Researcher: The target is a ChrR-like cupin domain-containing protein from Pseudomonadota: MTKYVMKNEREFKDDSAVGHAIPRAVLYDGMGFQTSVVRMYKGQDLGMHRHDSWVQVFVLSGRLHCSIEDRECGPGDYYCVEPGDEHREIGLEDNTDILLIKALPNIQYQVEPQPV

The starting nanobody, numbered sequentially along its chain, is: QVQLQESGGGLVQAGGSLRLSCAVSGITFRNAIFYWYRQAPGKQRELVAIIERSGSTFYADSAKGRFTISRDNTKNTVYLQMDNLKPEDTAVYYCNAYFAKRDYWGQGTQVTVSS

Structure prediction before any mutation:
Amino acid sequence: MTKYVMKNEREFKDDSAVGHAIPRAVLYDGMGFQTSVVRMYKGQDLGMHRHDSWVQVFVLSGRLHCSIEDRECGPGDYYCVEPGDEHREIGLEDNTDILLIKALPNIQYQVEPQPV
Amino acid sequence: QVQLQESGGGLVQAGGSLRLSCAVSGITFRNAIFYWYRQAPGKQRELVAIIERSGSTFYADSAKGRFTISRDNTKNTVYLQMDNLKPEDTAVYYCNAYFAKRDYWGQGTQVTVSS
């Protein structure tokens, strides 16, 4: 059965990822993966984390910093994080929306700051 | 092996300036991204500034126009120039590096701005 979630039908709920809450609108959850839209604000820092499965990011609006490539990503840009790669994302503008596609199960581990 | 050592913090009156330094060893400096974070008592650690490998910068709104992050690849040192300081800037300031898919943090330096 075809499933629709139109832009104005997205239901953003605060979802507590490890160590912080972030607005997330789940579009699809099943068949071994989840697709959602995550909304970030300017200066929002997701903290250092890693996943035990792949995660794909496609920027829908705004501007996003991802530490792995030291790149600013804007609308239309895409990246994939391999399992185990530690990384952080920082929103560079308000209303930075990203399409997040992740394999399931997908355990996210926050990497706590440890002074050297 | 990896060392991030902040210095330059202290007590300063409102309107004053401080320059923080972060001396870095044990990584390939020019290949790292550097960040300054700060944490005030009772608050969460928050981003202040980013300087990318290319030298491109980003500033949080609270810092924009007053603070300048820079890097010196010959001295393996990251700086945060803080001008027109306000009591609200009182916090421990942390140097943070991302290198080779790993995160490294300094011990922090206290900045106290009196009114």
């Amino acid at each position: 059965m075809t499933k629709y979630v139109m832009k104005n039908e997205r239901e953003f709920k605060d979802d507590s990822a490890v160590g912080h809450a972030i607005p997330r609108a789940v579009l699809y959850d099943g068949m071994g993966f989840q697709t959602s839209v995550v909304r970030m604000y300017k200066g929002q820092d997701l903290g250092m984390h890693r996943h035990d499965s792949w995660v794909q990011v496609f920027v829908l609006s705004g501007r996003l910093h991802c530490s792995i490539e030291d790149r600013e990503c804007g609308p239309g840009d895409y990246y994939c994080v391999e399992p185990g790669d530690e990384h952080r994302e920082i929103g560079l503008e308000d209303n930075t929306d990203i399409l997040l596609i992740k394999a399931l199960p997908n355990i996210q581990y926050q990497v706590e700051p440890q002074p050297v | 092996q990896v060392q991030l050592q902040e210095s330059g913090g202290g007590l300063v009156q409102a309107g004053g300036s401080l320059r923080l330094s972060c001396a870095v060893s044990g990584i390939t400096f020019r290949n790292a991204i550097f960040y300054w974070y700060r944490q005030a008592p009772g608050k969460q650690r928050e981003l202040v500034a980013i300087i990318e490998r290319s030298g491109s910068t980003f500033y949080a709104d609270s810092a924009k126009g007053r603070f300048t992050i820079s890097r010196d690849n010959t001295k393996n040192t990251v700086y945060l120039q803080m001008d027109n300081l306000k009591p609200e800037d009182t916090a421990v300031y942390y140097c943070n590096a991302y290198f080779a898919k790993r995160d490294y943090w300094g011990q922090g330096t206290q900045v106290t701005v009196s009114s």

Modeller: The structures and changes in binding described here are predicted, not measured.

Researcher: Does predicted binding survive mutating the nanobody's arginine 53 to aspartate and phenylalanine 58 to tryptophan?

Modeller: No, it weakens sharply, and no reliable complex emerges. In the starting design, our reference, Arg53 forms a salt bridge with target Asp70, and Phe58 rests against target Lys42 and Leu92. Aspartate may repel Asp70, but the two mutations' effects cannot be separated.

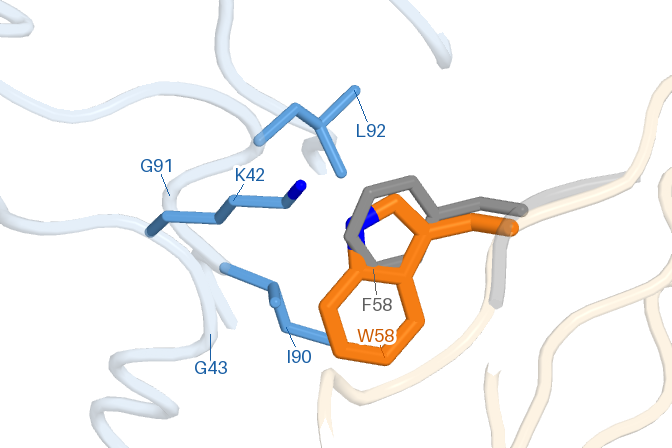
Phenylalanine 58 to tryptophan, with the old side chain gray, the new one orange, and target residues including Lys42 and Leu92 blue. Each close-up shows one of several predicted models, with close polar atoms joined by dashes; the discussion ignores those that don't recur across predictions.

Researcher: Do isoleucine 33 to valine, tyrosine 35 to leucine and glutamate 52 to aspartate raise, lower or preserve predicted binding?

Modeller: They lower it greatly, leaving the pose uncertain. All three original residues touch target His65, so shortening them together may loosen that patch.

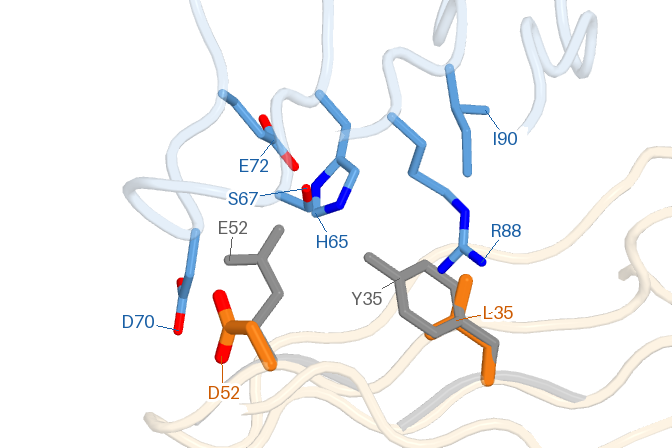
Tyrosine 35 to leucine and glutamate 52 to aspartate, overlaid on the earlier pose near target His65 and Asp70.

Researcher: Is aspartate 103 to arginine a predicted gain, loss or neutral change?

Modeller: A large loss, with no dependable placement. Asp103 pairs with target Arg88, and arginine probably turns that attraction into repulsion.

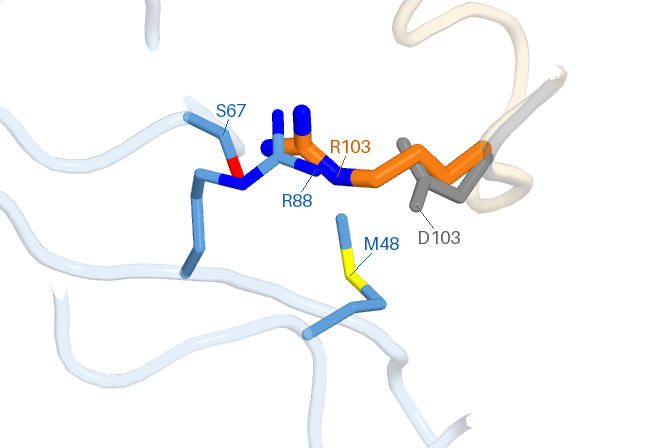
Aspartate 103 to arginine, overlaid on the earlier pose near target Met48 and Arg88.

Researcher: Does modelled binding survive tyrosine 35 to glutamate intact?

Modeller: No, it falls steeply, and the complex is unresolved. Tyr35 hydrogen-bonds to target His65 and lies against Arg88 and Ile90. Glutamate apparently cannot replace those contacts in this setting, despite the positive charge nearby.

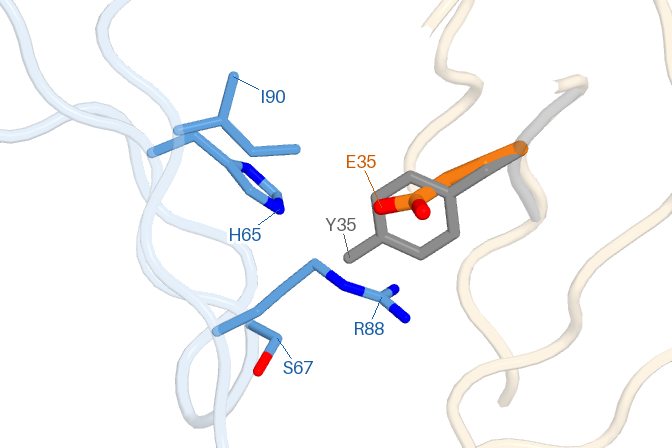
Tyrosine 35 to glutamate, overlaid on the earlier pose near target His65, Arg88 and Ile90.

Researcher: Do tyrosine 35 to histidine and tyrosine 98 to leucine raise, lower or preserve computed binding?

Modeller: They lower it sharply, with no trustworthy pose. Tyr98 nestles against target Met48, Ser67 and Ile68 and hydrogen-bonds to the Glu86 backbone. Leucine's side chain cannot make that bond, though either mutation could be responsible.

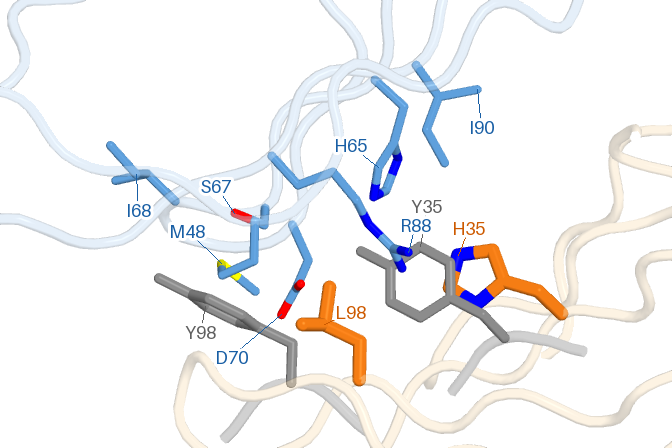
Tyrosine 98 to leucine and tyrosine 35 to histidine, near target Met48, His65 and Arg88.

Researcher: How would you label tyrosine 98 to histidine alone: gain, loss or neutral?

Modeller: A predicted loss. His98 still touches target Met48 and Ser67 but loses Ile68 and Glu86, including the backbone hydrogen bond. The smaller ring seems unable to span this patch.

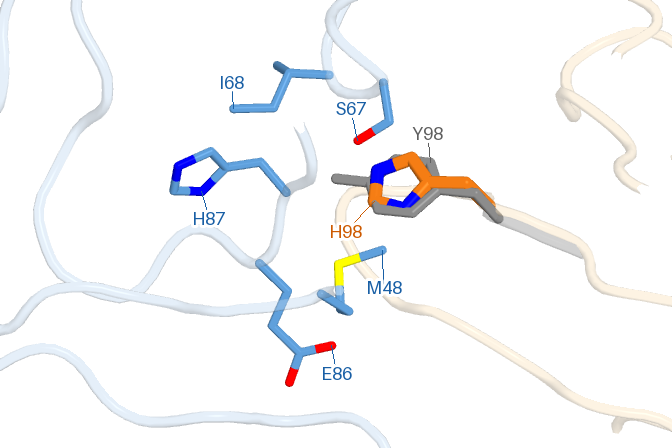
Tyrosine 98 to histidine, near target Met48, Ile68 and Glu86.

Researcher: Does predicted binding survive isoleucine 50 to phenylalanine with arginine 53 to isoleucine?

Modeller: Yes, and it improves, so both enter the reference. Phe50 keeps the contacts with target His65 and Ile90, perhaps filling the space better. Ile53 gives up the salt bridge to target Asp70 but retains the backbone hydrogen bond. The contacts do not clearly explain the gain.

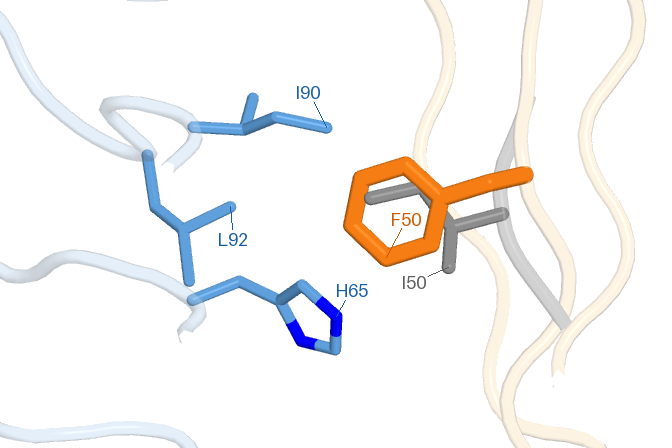
Isoleucine 50 to phenylalanine, near target His65, Ile90 and Leu92.

Researcher: Do tyrosine 35 to arginine, phenylalanine 50 to methionine and aspartate 103 to arginine raise, lower or preserve expected binding?

Modeller: They lower it greatly, and the nanobody finds no settled position. Tyr35 and Asp103 both touch target Arg88, so two arginines there probably crowd like charges together. Arg103 is already damaging alone.

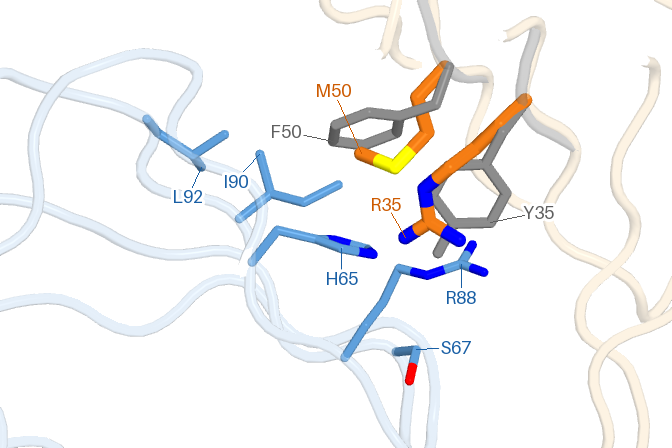
Tyrosine 35 to arginine and phenylalanine 50 to methionine, overlaid on the earlier pose near target Arg88 and Ile90.

Researcher: Is glutamate 52 to arginine a gain, a loss or neutral?

Modeller: A large predicted gain, and it joins the reference. Glu52 sits near two target acids, Asp70 and Glu72. Arg52 forms salt bridges with both and hydrogen-bonds to the Asp70 backbone, so attraction likely replaces repulsion.

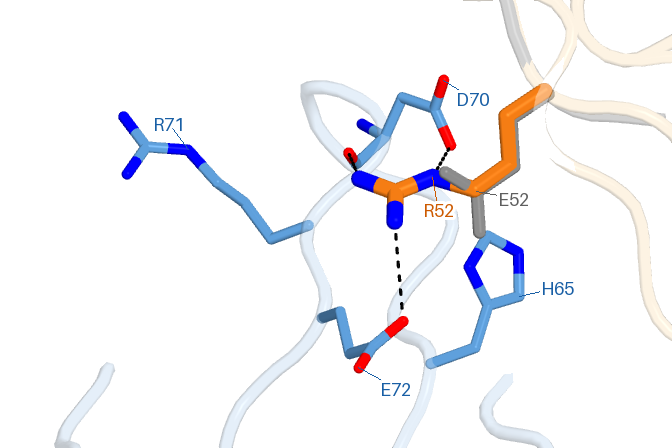
Glutamate 52 to arginine, near target Asp70 and Glu72.

Researcher: Does computed binding survive tyrosine 35 to aspartate with tyrosine 98 to asparagine?

Modeller: No, it drops sharply, without a credible pose. Both rings give way to short polar groups, probably sacrificing packing around target Ile90 and Met48.

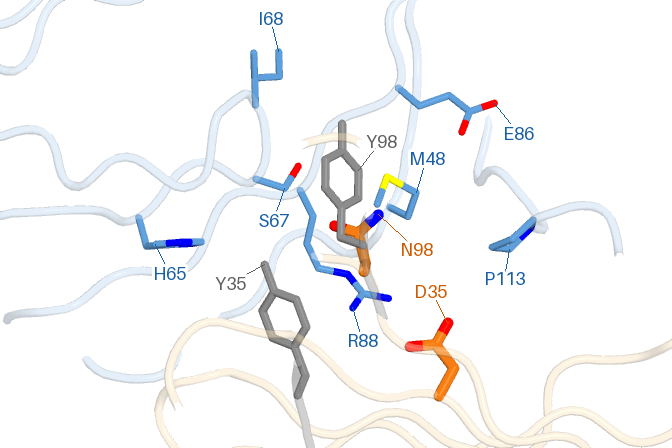
Tyrosine 98 to asparagine and tyrosine 35 to aspartate, near target Met48, Glu86 and Arg88.

Researcher: Do isoleucine 53 to alanine, tyrosine 98 to threonine and arginine 102 to tryptophan raise, lower or preserve predicted binding?

Modeller: They lower it greatly. Ala53 keeps its backbone bond to target Asp70 but loses the packing. Thr98 only grazes the target and loses the bond to Glu86. Arg102 brushes that same glutamate, whereas Trp102 makes no lasting contact.

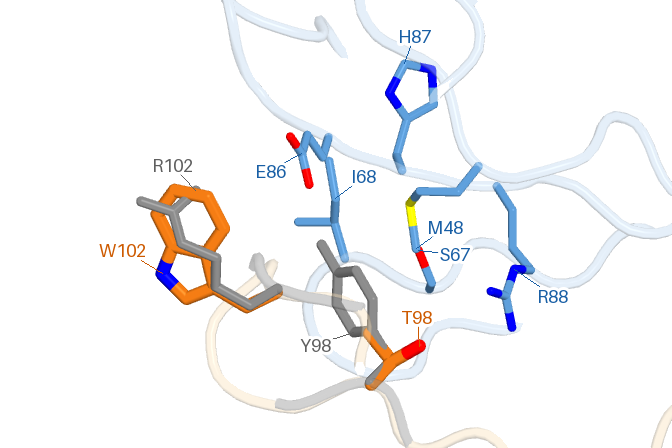
Tyrosine 98 to threonine and arginine 102 to tryptophan, near target Met48 and Glu86.

Researcher: Is the trial combining tyrosine 35 to aspartate, serine 54 to aspartate and aspartate 103 to glycine a gain, a loss or neutral?

Modeller: A predicted gain, and all three enter the reference. Asp35 trades tyrosine's contacts for a salt bridge with target Arg88. Position 103 surrenders its own bridge to Arg88, and glycine's backbone bonds to target Glu86. Asp54 has no steady partner. Arg88 may favor a single well-placed acid, which would fit the earlier losses with acids at both 35 and 103, but no mutation is isolated here.

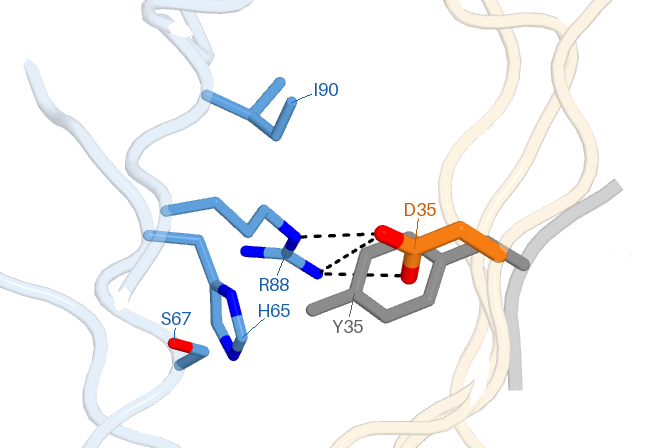
Tyrosine 35 to aspartate, near target His65, Arg88 and Ile90.

Researcher: Does modelled binding survive aspartate 35 to serine, phenylalanine 50 to glycine and lysine 101 to tyrosine?

Modeller: No, it weakens severely, and no convincing complex forms. Losing the salt bridges to target Arg88 and Asp85, along with the ring covering target His65, Ile90 and Leu92, probably removes too much support.

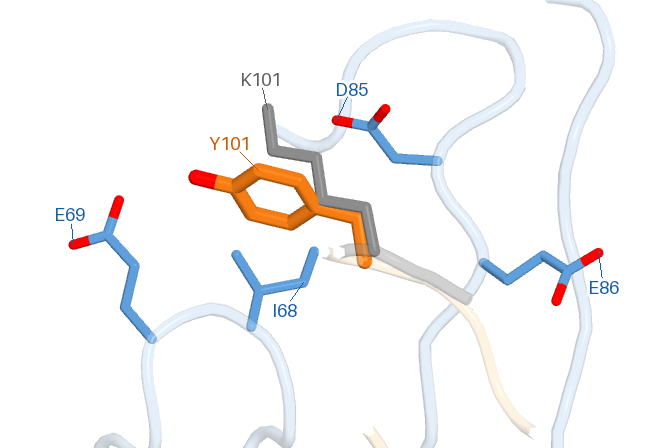
Lysine 101 to tyrosine, overlaid on the earlier pose near target Asp85 and Glu86.

Researcher: Do phenylalanine 50 to threonine, phenylalanine 58 to isoleucine and tyrosine 98 to glutamine raise, lower or preserve expected binding?

Modeller: They lower it sharply. Thr50 scarcely reaches the target. Ile58 keeps target Ile90 and Leu92 and adds His65, but loses Lys42 and Gly43. Gln98 retains only target Met48 and Ser67. Together, the rings appear to cover these surfaces better.

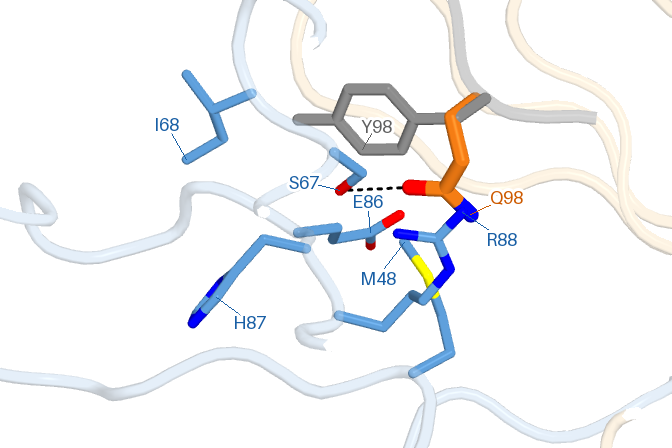
Tyrosine 98 to glutamine, near target Met48, Ser67 and Glu86.

Researcher: How would you label aspartate 35 to tyrosine, phenylalanine 50 to isoleucine and arginine 102 to lysine: gain, loss or neutral?

Modeller: A large predicted loss. Tyr35 regains its bond to target His65, but with Gly103 present, neither position offers target Arg88 an acid. Ile50 loses target Ile90 and Leu92. Lys102 preserves the salt bridge to target Glu86, making it the least likely cause.

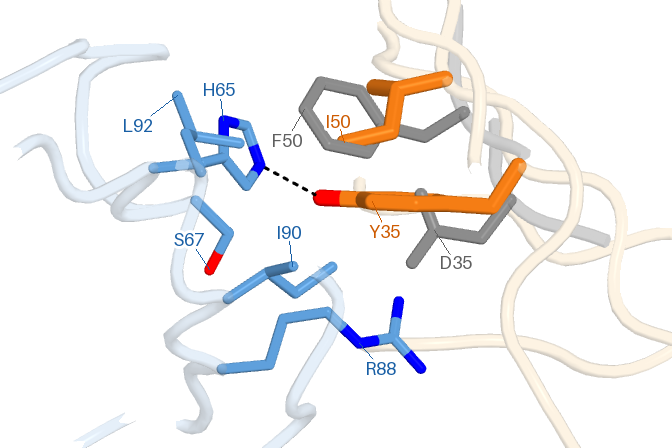
Phenylalanine 50 to isoleucine and aspartate 35 to tyrosine, near target His65, Arg88 and Ile90.

Researcher: Does predicted binding survive aspartate 35 to serine, asparagine 96 to tryptophan and tyrosine 98 to threonine?

Modeller: No, it weakens greatly. Ser35 offers target Arg88 a hydrogen bond in place of a salt bridge, and Thr98 loses target Ile68, Glu86 and His87. Trp96 makes fuller contact with target Met48, apparently too little to compensate.

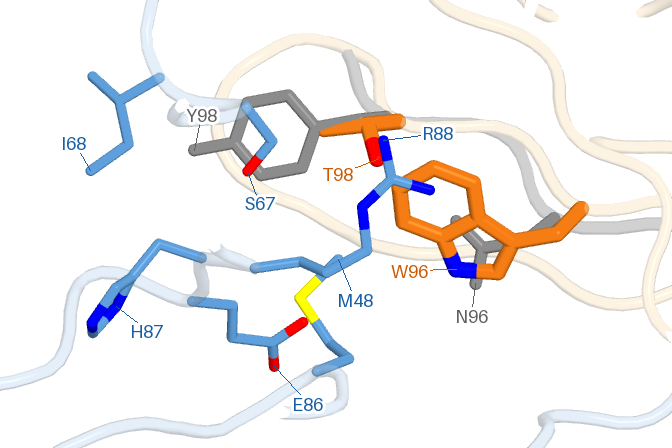
Tyrosine 98 to threonine and asparagine 96 to tryptophan, near target Met48, Glu86 and Arg88.

Researcher: Do phenylalanine 58 to tryptophan, arginine 102 to histidine and glycine 103 to aspartate raise, lower or preserve computed binding?

Modeller: They lower it steeply, leaving the arrangement in doubt. Tryptophan may be too bulky beside target Lys42 and Leu92, histidine probably forfeits the bridge to target Glu86, and Asp103 again puts a second acid near target Arg88. Any could contribute.

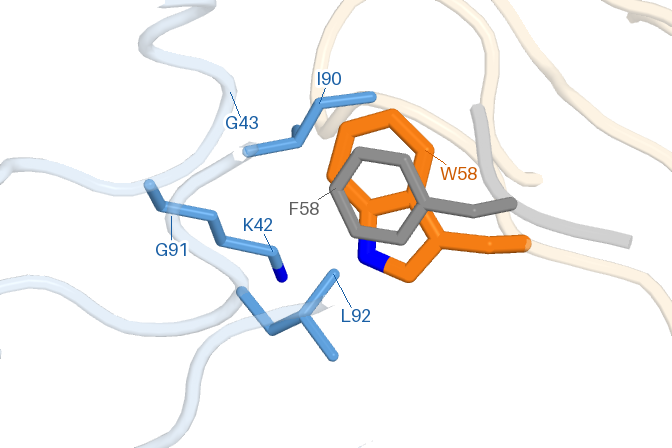
Phenylalanine 58 to tryptophan, near target Lys42, Ile90 and Leu92.

Researcher: Which design is best overall?

Modeller: The one carrying Asp35, Phe50, Arg52, Ile53, Asp54 and Gly103. It is predicted to bind far better than the start, with a confidently modelled interface: QVQLQESGGGLVQAGGSLRLSCAVSGITFRNAIFDWYRQAPGKQRELVAFIRIDGSTFYADSAKGRFTISRDNTKNTVYLQMDNLKPEDTAVYYCNAYFAKRGYWGQGTQVTVSS

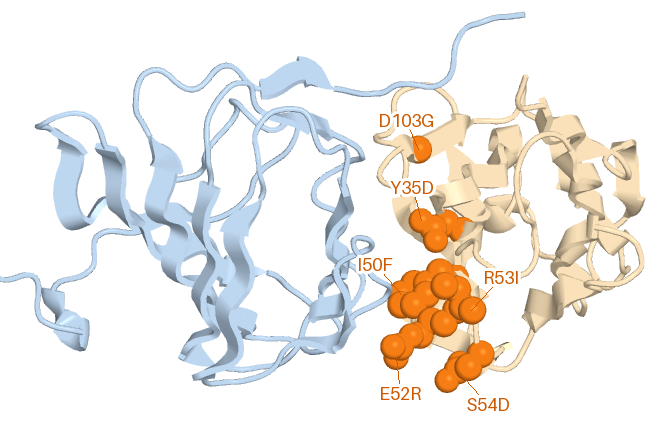
The final complex, with the target pale blue, the nanobody pale orange and the mutated side chains as orange spheres.

Researcher: What does this target want from a binder?

Modeller: Most clearly, the predictions favor arginine at 52, facing target Asp70 and Glu72, and tyrosine at 98, reaching from target Met48 to the Glu86 backbone. They also favor one aspartate beside target Arg88, best placed at 35 with glycine at 103. Combined mutations suggest phenylalanines at 50 and 58 over target Ile90 and Leu92, and positive side chains at 101 and 102 for target Asp85 and Glu86. The predictions disfavor positive charge near Arg88, acids facing Asp70, and smaller replacements for the rings at 50 and 98. Tryptophan at 58 also looks unfavorable, though it never appears alone.